How can a binder satisfy a site that mixes aromatic rings with acidic and basic side chains? The target, a bacterial ketosteroid isomerase-related protein, poses this problem: its nonpolar surfaces invite close packing, while its charged groups need new partners wherever they give up water. All effects on binding described here, like the structures themselves, are predicted by computation and have not been measured.

The target sequence is: MIEDGFADEAALLTMLERQADAWKTGDFTLASKDWHPDGVLTAPGNRVPFAALAETIRRFHADFVDLEVTITNAFASADGKKLAFEWLWTVSRRRDGARSATPDAIIVDLADGKILEWREYFDTAAAVEDYHAKDDASGRAEVDTEDSASRGTAP

The starting binder, which serves as the first parent sequence, is: GPGQNTLPLPDDDNFGFFIPIPEDAEEFIEVMEERVAEAKSPEEAERLRKKFLKLLPKFLEYQERRKRR

In silico complex, binder last:
Amino acid sequence: MIEDGFADEAALLTMLERQADAWKTGDFTLASKDWHPDGVLTAPGNRVPFAALAETIRRFHADFVDLEVTITNAFASADGKKLAFEWLWTVSRRRDGARSATPDAIIVDLADGKILEWREYFDTAAAVEDYHAKDDASGRAEVDTEDSASRGTAP
Amino acid sequence: GPGQNTLPLPDDDNFGFFIPIPEDAEEFIEVMEERVAEAKSPEEAERLRKKFLKLLPKFLEYQERRKRR
């Protein structure tokens, strides 16, 4: 078996940590260091060209607080042009304080060491379930239909 | 990423708008109307409304599963 090189994986992982820090602190200047000007972040239902990244980071902080990011299973392709990793994105909704931690898989395509594509893959149904699980814990009353605080007719 | 815990609208033109998942159907409609009102043209408003309405059945299905727990 022949090893096909050992691309500069440590530098690529440092790049991921810098991106996580930039989102945590709202620091577009920090994020921008790694981005190709033609770069695009994609996720289910969303697409963010680099030109919109600064505003997207600001809007994220307007809606969410207390972001924690844990990077796991990070590795690079042998030629150093792709990075793959998982991270756990733990964040509270500013509107009601609901906190969720959801896993995310990300593939990054690099051009000249800069992010050209940042593609996120996560289960949108699972994310919705996480938020509604807190409703069960916080808003639950006796929900049996006959005796709970006056609610409409049950089946 | 920043799209986690947000509505997964179809992605062909959602330039950086990660919308927090609504609590219930009433909030879903409120968020939809707010975004539609911010659209730059009637064509954009209608296209955005269609995106929300396409997602609505899945949102309602998810809420129904949560109510049974």

The binder meets the target mainly through a long N-terminal loop, with further contacts from two helices. Each mutant is compared with the parent sequence, meaning the best design up to that point.

What does G1L/N5Q do at the start of the binder's loop? The mutant ranks lower. In the parent sequence, the Gly1 backbone hydrogen-bonds to target Trp89, Asp104 and Glu120, while binder Asn5 bonds to target Ser100 and lies against Tyr131. The mutant cannot be placed reliably on the target. Added bulk may disturb these bonds, but neither edit is tested alone.

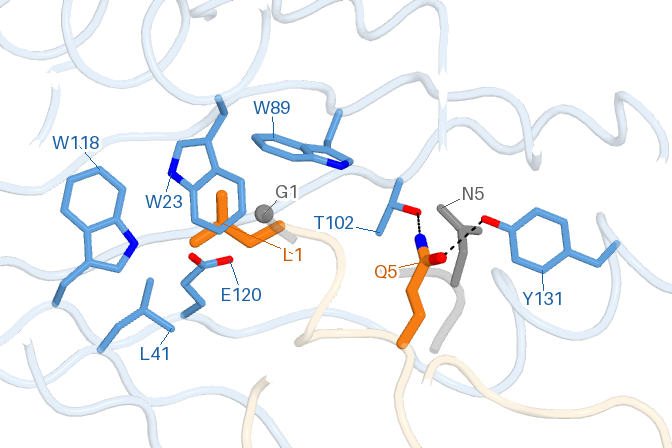
G1L/N5Q is shown with old side chains in gray, new ones in orange and target residues, including Trp89, Glu120 and Tyr131, in blue. The close-ups each come from a single predicted structure, whose polar contacts are dashed; a bond that most other predictions lack is treated as absent in the text.

How does E27D, in the binder's first helix, compare? It ranks about the same and is not kept. Binder Glu27 rests against target Arg95 and forms a salt bridge with it. The shorter aspartate preserves the bridge without the packing, and binder Ile21 loses contact with target Val128. Neither loss appears costly.

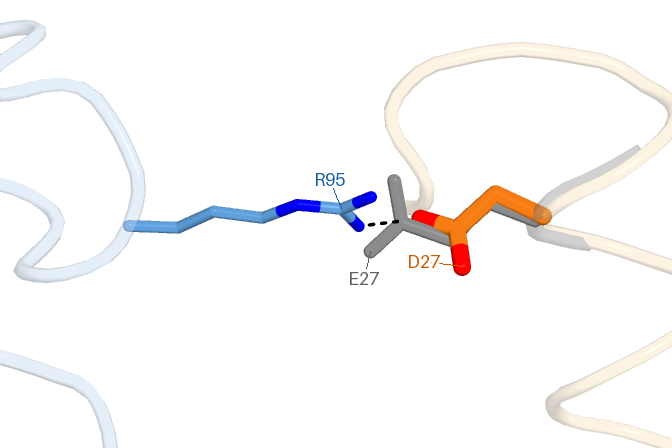
E27D is shown beside target Arg95, with the old binder laid onto the new pose.

What happens when Q4F puts an aromatic ring in the loop? The design ranks lower. Binder Gln4 fits against target Trp89, Asp104 and Phe122, and hydrogen-bonds to the Thr102 side chain and the backbone of Thr102 and Pro103. Phenylalanine cannot make those side-chain bonds, which may be why the mutant has no dependable pose.

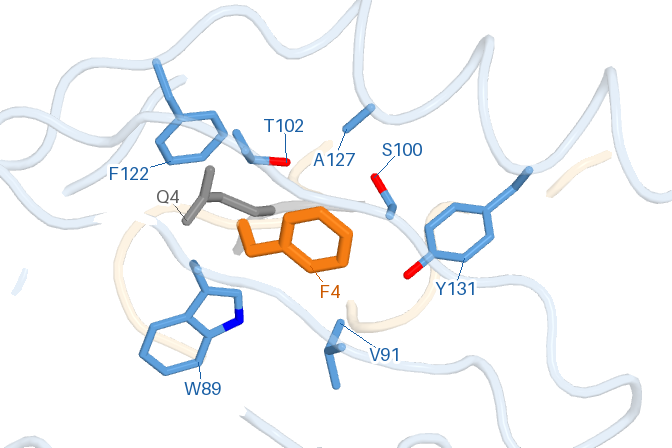
Q4F appears among target residues including Trp89, Thr102 and Phe122.

Does R66K, in the second helix, alter the ranking? Hardly at all, and the parent sequence stands. Binder Arg66 hydrogen-bonds to the backbone of target Glu129 and leans on Glu129 and His132. Lysine finds no lasting partner, while the binder's Gly16 backbone gains a bond to target Asn46. The arginine's contacts seem dispensable here.

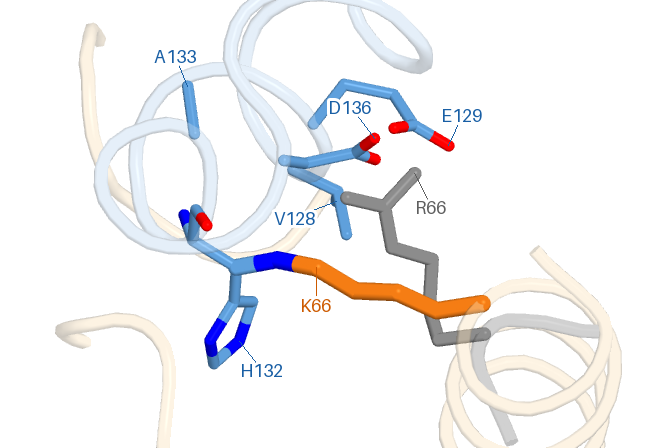
R66K is drawn near target Glu129 and His132, with the old binder superimposed on the new pose.

How does a smaller side chain fare in Q4V? This mutant ranks lower, and its placement is uncertain. Valine has neither the length of binder Gln4 nor the amide that bonds to target Thr102, so lost reach and lost polarity are both plausible causes.

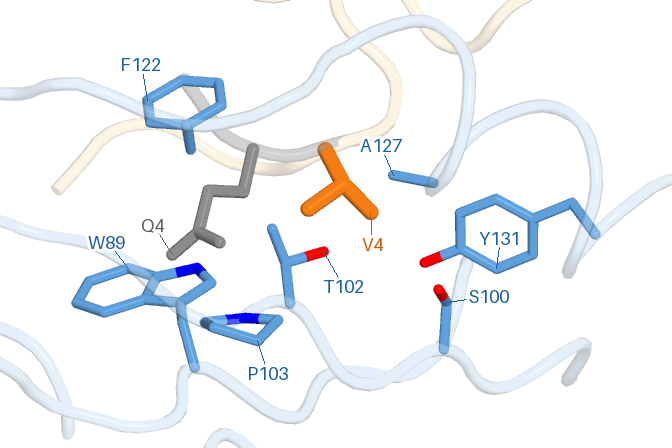
Q4V is shown with target Trp89, Thr102, Pro103 and Phe122.

What follows from G3D, one position earlier in the loop? It ranks below the parent sequence. Binder Gly3 only grazes target Phe122, and the mutant yields no trustworthy pose, so direct contacts explain little. Glycine may supply a backbone shape or a close fit that aspartate cannot match.

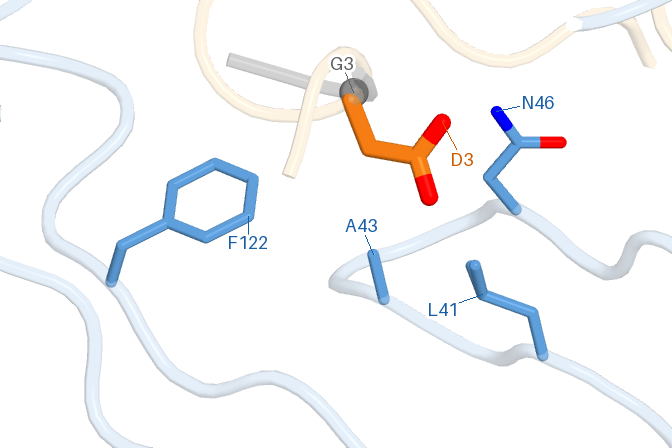
G3D appears with target Leu41, Ala43, Asn46 and Phe122.

Where does Q4Y, with its hydroxyl-bearing ring, place the design? It ranks lower, with no clear binding arrangement. Tyrosine can hydrogen-bond, but its hydroxyl sits at the end of a rigid ring and probably cannot reproduce the bonds from binder Gln4 to target Thr102 and Pro103.

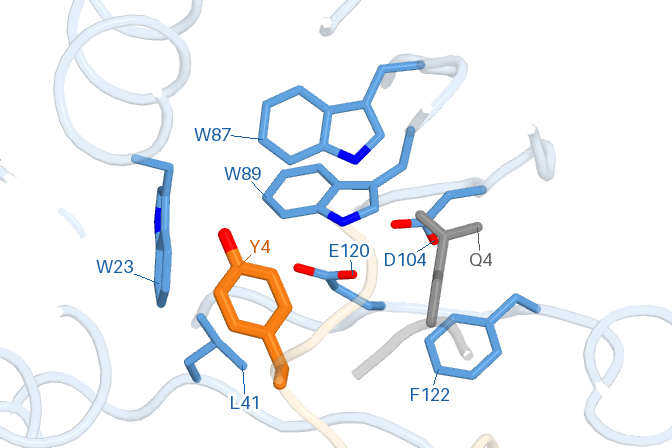
Q4Y is laid onto the earlier design's pose, near target Trp89, Asp104 and Phe122.

What is the combined effect of Q4V/F18D? The pair ranks lower, and the pose is unresolved. Besides losing the Gln4 amide, the binder gives up the Phe18 ring that covers target Asn46, Val48 and Thr56. Aspartate seems ill suited to that uncharged patch, but Q4V already ranks lower alone, so the cost of F18D is unknown.

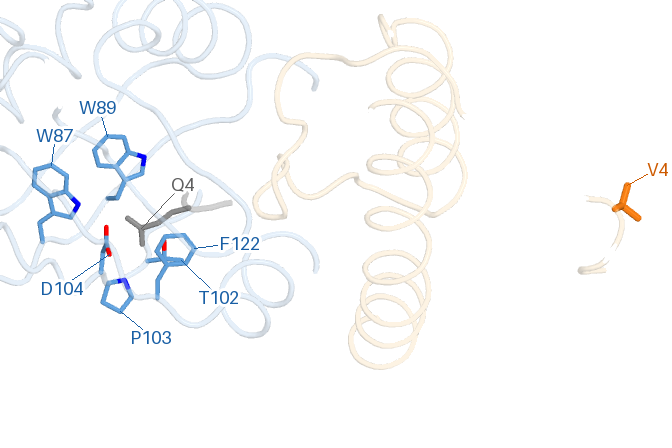
Q4V is overlaid on the earlier design's pose, with target Trp89, Thr102 and Asp104.

How does Q4I perform? The isoleucine mutant ranks lower and cannot be positioned with confidence. A hydrocarbon side chain might suit target Trp89 and Phe122, but it offers no hydrogen bond to Thr102. Nonpolar packing alone apparently cannot replace binder Gln4.

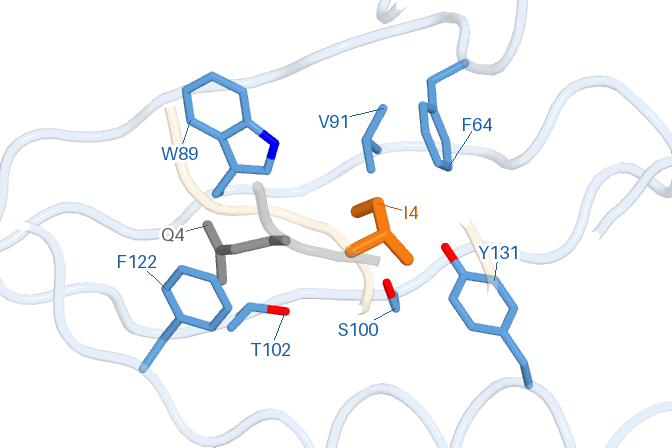
Q4I is shown among target Trp89, Val91, Thr102 and Phe122.

What does Y62E change, in the binder's second helix? The ranking stays about level, and the edit is not carried forward. Binder Tyr62 only brushes target Ala125 and Tyr131, so there may be little to lose. The mutant's pose is too uncertain to show what glutamate does instead.

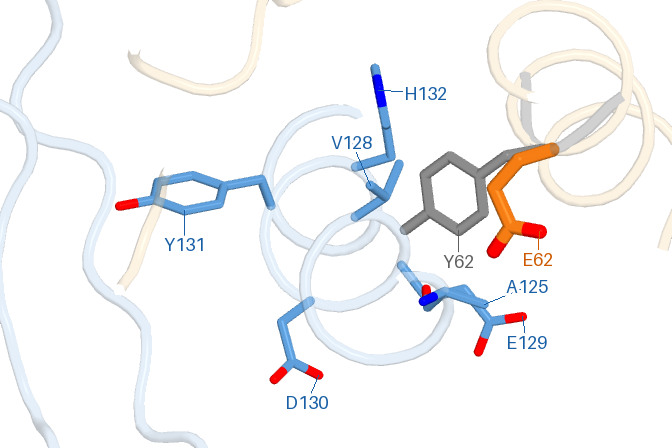
Y62E is laid onto the earlier design's pose, near target Ala125, Val128 and Tyr131.

What comes of exchanging a loop ring for a carboxylate in F15E? The mutant ranks higher and becomes the parent sequence. Binder Phe15 lies against target Pro49, whereas Glu15 only skims target Arg47 and Ala52.

The pose also shifts. Binder Asn5 gains hydrogen bonds to target Trp89 and Tyr131, binder Arg35 replaces Phe17 against target Arg59, and binder Glu23 is no longer close to the like charge of target Asp96. The benefit plausibly comes from this resettling, since the glutamate itself touches so little.

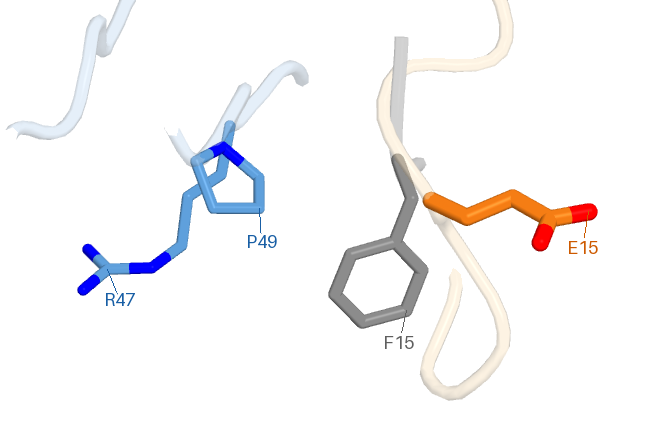
F15E is shown beside target Arg47 and Pro49.

Does the extra carbon of V31I matter in the first helix? It does: the design ranks higher, and the edit joins F15E in the parent sequence. Both valine and isoleucine make only glancing contact with target Arg95, although binder Asn14 now meets target Gly45. These small differences do not clearly explain the gain.

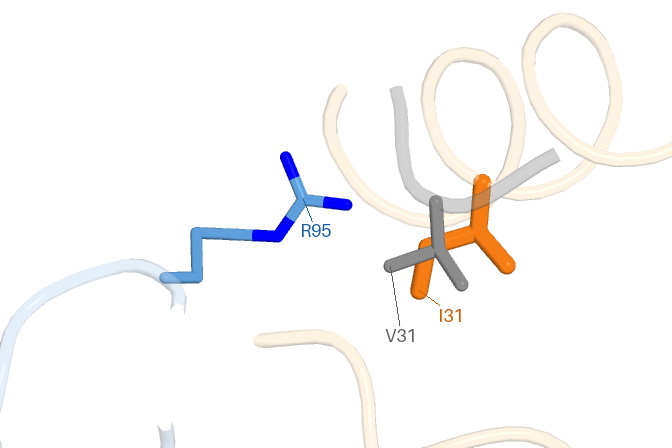
V31I appears next to target Arg95.

How does this parent sequence respond to G1H/N5V? The mutant ranks far lower and has no reliable pose. Histidine may crowd the place where the binder's Gly1 backbone bonds to target Trp89, Asp104 and Glu120. Valine removes the amide of binder Asn5, which by now bonds to target Trp89, Ser100 and Tyr131 and sits against Phe64. Either edit, or both, could be responsible.

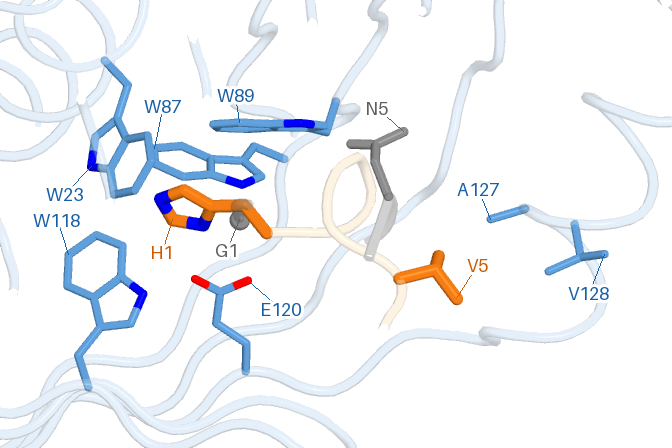
G1H/N5V is drawn with target residues including Trp23, Trp89 and Glu120.

What about P2L/E38D, which alters both the loop and the first helix? It ranks far lower, and no convincing complex emerges. Binder Pro2 nestles against target Trp23, Phe60 and Trp89, while binder Glu38 forms a salt bridge with target Arg59. Leucine gives up proline's compact, rigid ring and aspartate shortens the acid's reach, but their effects cannot be separated.

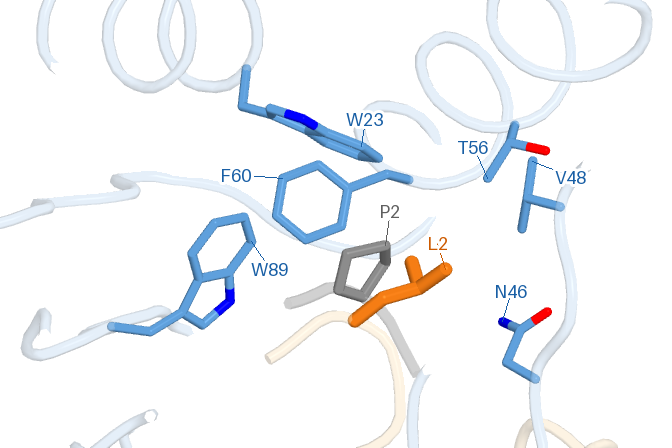
P2L is shown among target Trp23, Phe60 and Trp89.

Farther along the loop, what does P20V do? This single edit ranks far lower. Binder Pro20 rests on target Asp63 and Phe64, and with valine the pose becomes uncertain. Because valine is also small and nonpolar, the result suggests that proline's ring shape or backbone constraint matters more than hydrophobicity alone.

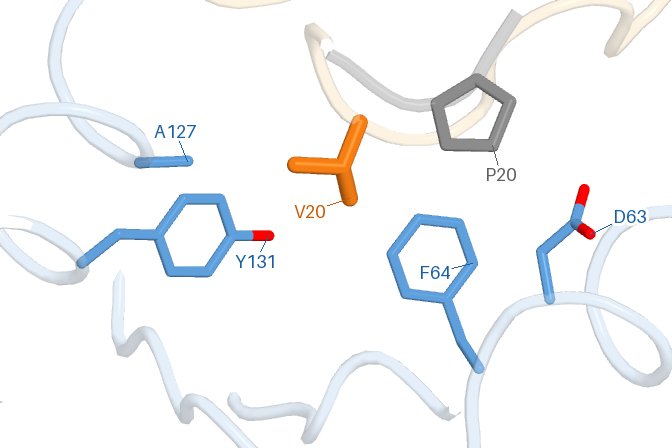
P20V is laid onto the earlier design's pose, near target Asp63 and Phe64.

How does E27D/Y62W, with an edit in each helix, compare? It ranks higher, and both edits enter the parent sequence. Binder Asp27 keeps the salt bridge to target Arg95 but loses the packing. Binder Tyr62 has come to touch target Val128 and bond to the Thr124 backbone; Trp62 drops that bond and lies against both residues. Elsewhere, binder Glu15 settles against target Arg47, while binder Asn14 lets go of target Gly45, Asn46 and Arg47.

Since E27D alone is neutral in an earlier background, the broader tryptophan ring is the likelier contributor, though it is not tested by itself.

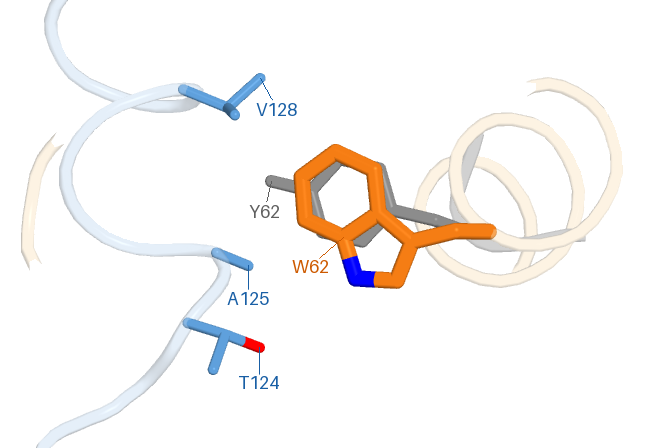
Y62W appears with target Thr124, Ala125 and Val128.

What results from the two charge changes in Q4E/E23R? The design ranks lower. Binder Glu4 retains glutamine's packing but loses the hydrogen bonds to target Thr102 and brings negative charge near Asp104 and Glu120. Binder Glu23 pairs with target Arg93 and bonds to His132, though it is again near Asp96. Its replacement, Arg23, pairs with target Asp96 but approaches the positive Arg95. Lost bonds and repulsion at either position could account for the drop.

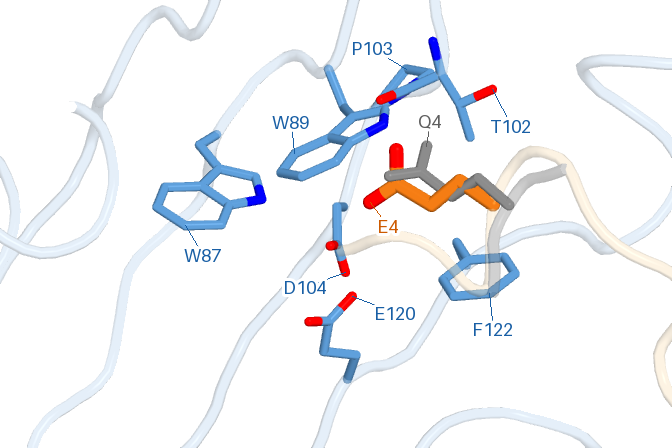
Q4E is shown with target Thr102, Asp104 and Glu120.

How does a positive charge at the same position, Q4R, fare? The mutant ranks far lower, with no well-defined pose. Target Asp104 and Glu120 might be expected to welcome arginine, but it is probably too long for the space where binder Gln4 bonds to target Thr102.

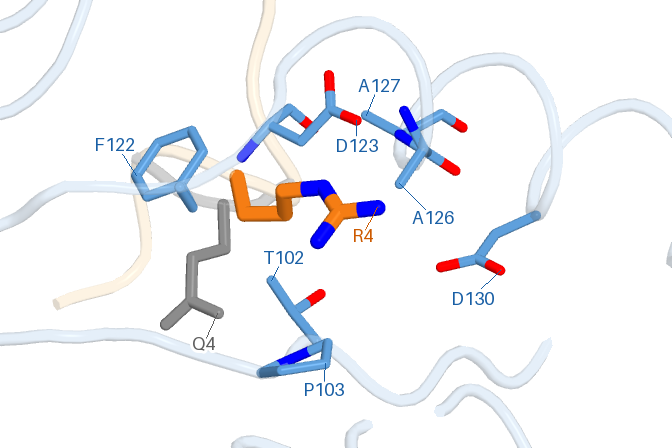
Q4R is drawn with target residues including Thr102, Phe122 and Asp123.

What does reversing a loop charge with E15K do? The ranking is essentially unchanged, so the parent sequence keeps Glu15. That glutamate now lies against target Arg47 and Pro49 and forms a salt bridge with Arg47, whereas lysine only lightly touches these two and Ala52. Binder Leu7 gains a backbone bond to target Asn46, binder Leu9 loses one to target Gly45, and binder Trp62 leaves target Val128. The salt bridge thus seems unnecessary, and the gain from F15E may reflect trading a ring for a flexible polar side chain.

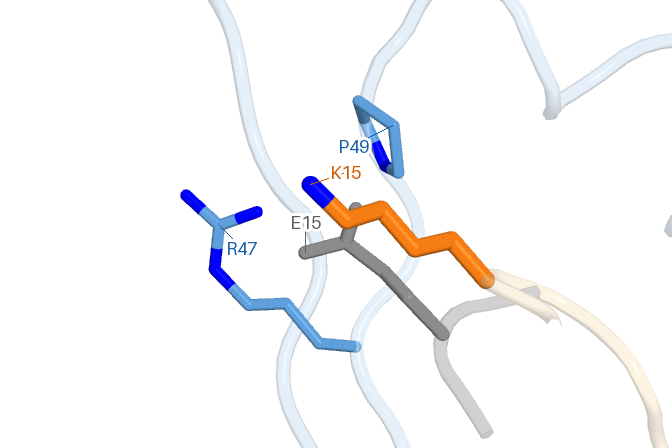
E15K is shown beside target Arg47 and Pro49.

The best design overall carries F15E/E27D/V31I/Y62W, ranks far higher than the start and has a confidently predicted interface. Its sequence is: GPGQNTLPLPDDDNEGFFIPIPEDAEDFIEIMEERVAEAKSPEEAERLRKKFLKLLPKFLEWQERRKRR

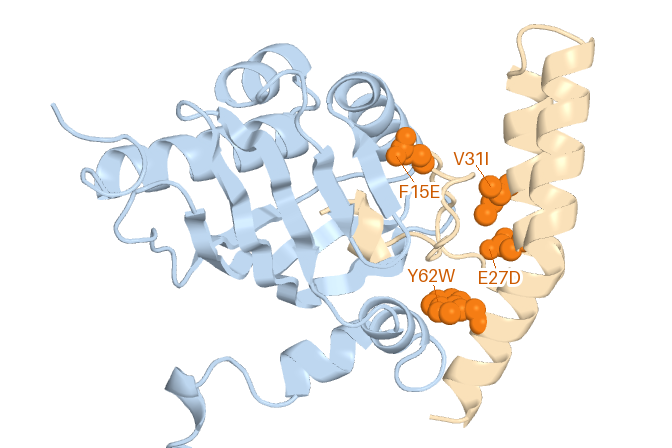
The whole final complex shows the target in pale blue and the binder in pale orange, with side chains that differ from the start as orange spheres.

What, then, does this target want from a binder? The predictions favor a closely fitted N-terminal loop, with Gly1 bonding through its backbone to target Trp89, Asp104 and Glu120, Pro2 against the target's aromatic rings, glycine at position 3, and the amides of Gln4 and Asn5 supplying hydrogen bonds. Farther along, they favor Pro20 against target Asp63 and Phe64. Single edits support binder Gly3, Gln4 and Pro20, while the case for Gly1, Pro2, Asn5 and Phe18 rests on contacts and paired edits.

Around this core, the modelled interface places acids at binder positions 23, 27 and 38 opposite target Arg93, Arg95 and Arg59, respectively, with either acid serving at 27. The predictions prefer a flexible side chain of either charge at binder position 15, isoleucine at 31 and probably tryptophan at 62, and they accept arginine or lysine at 66. They disfavor enlarging the binder's first few residues, exchanging Pro20 for valine, or replacing Gln4 with an aromatic, branched nonpolar or charged side chain.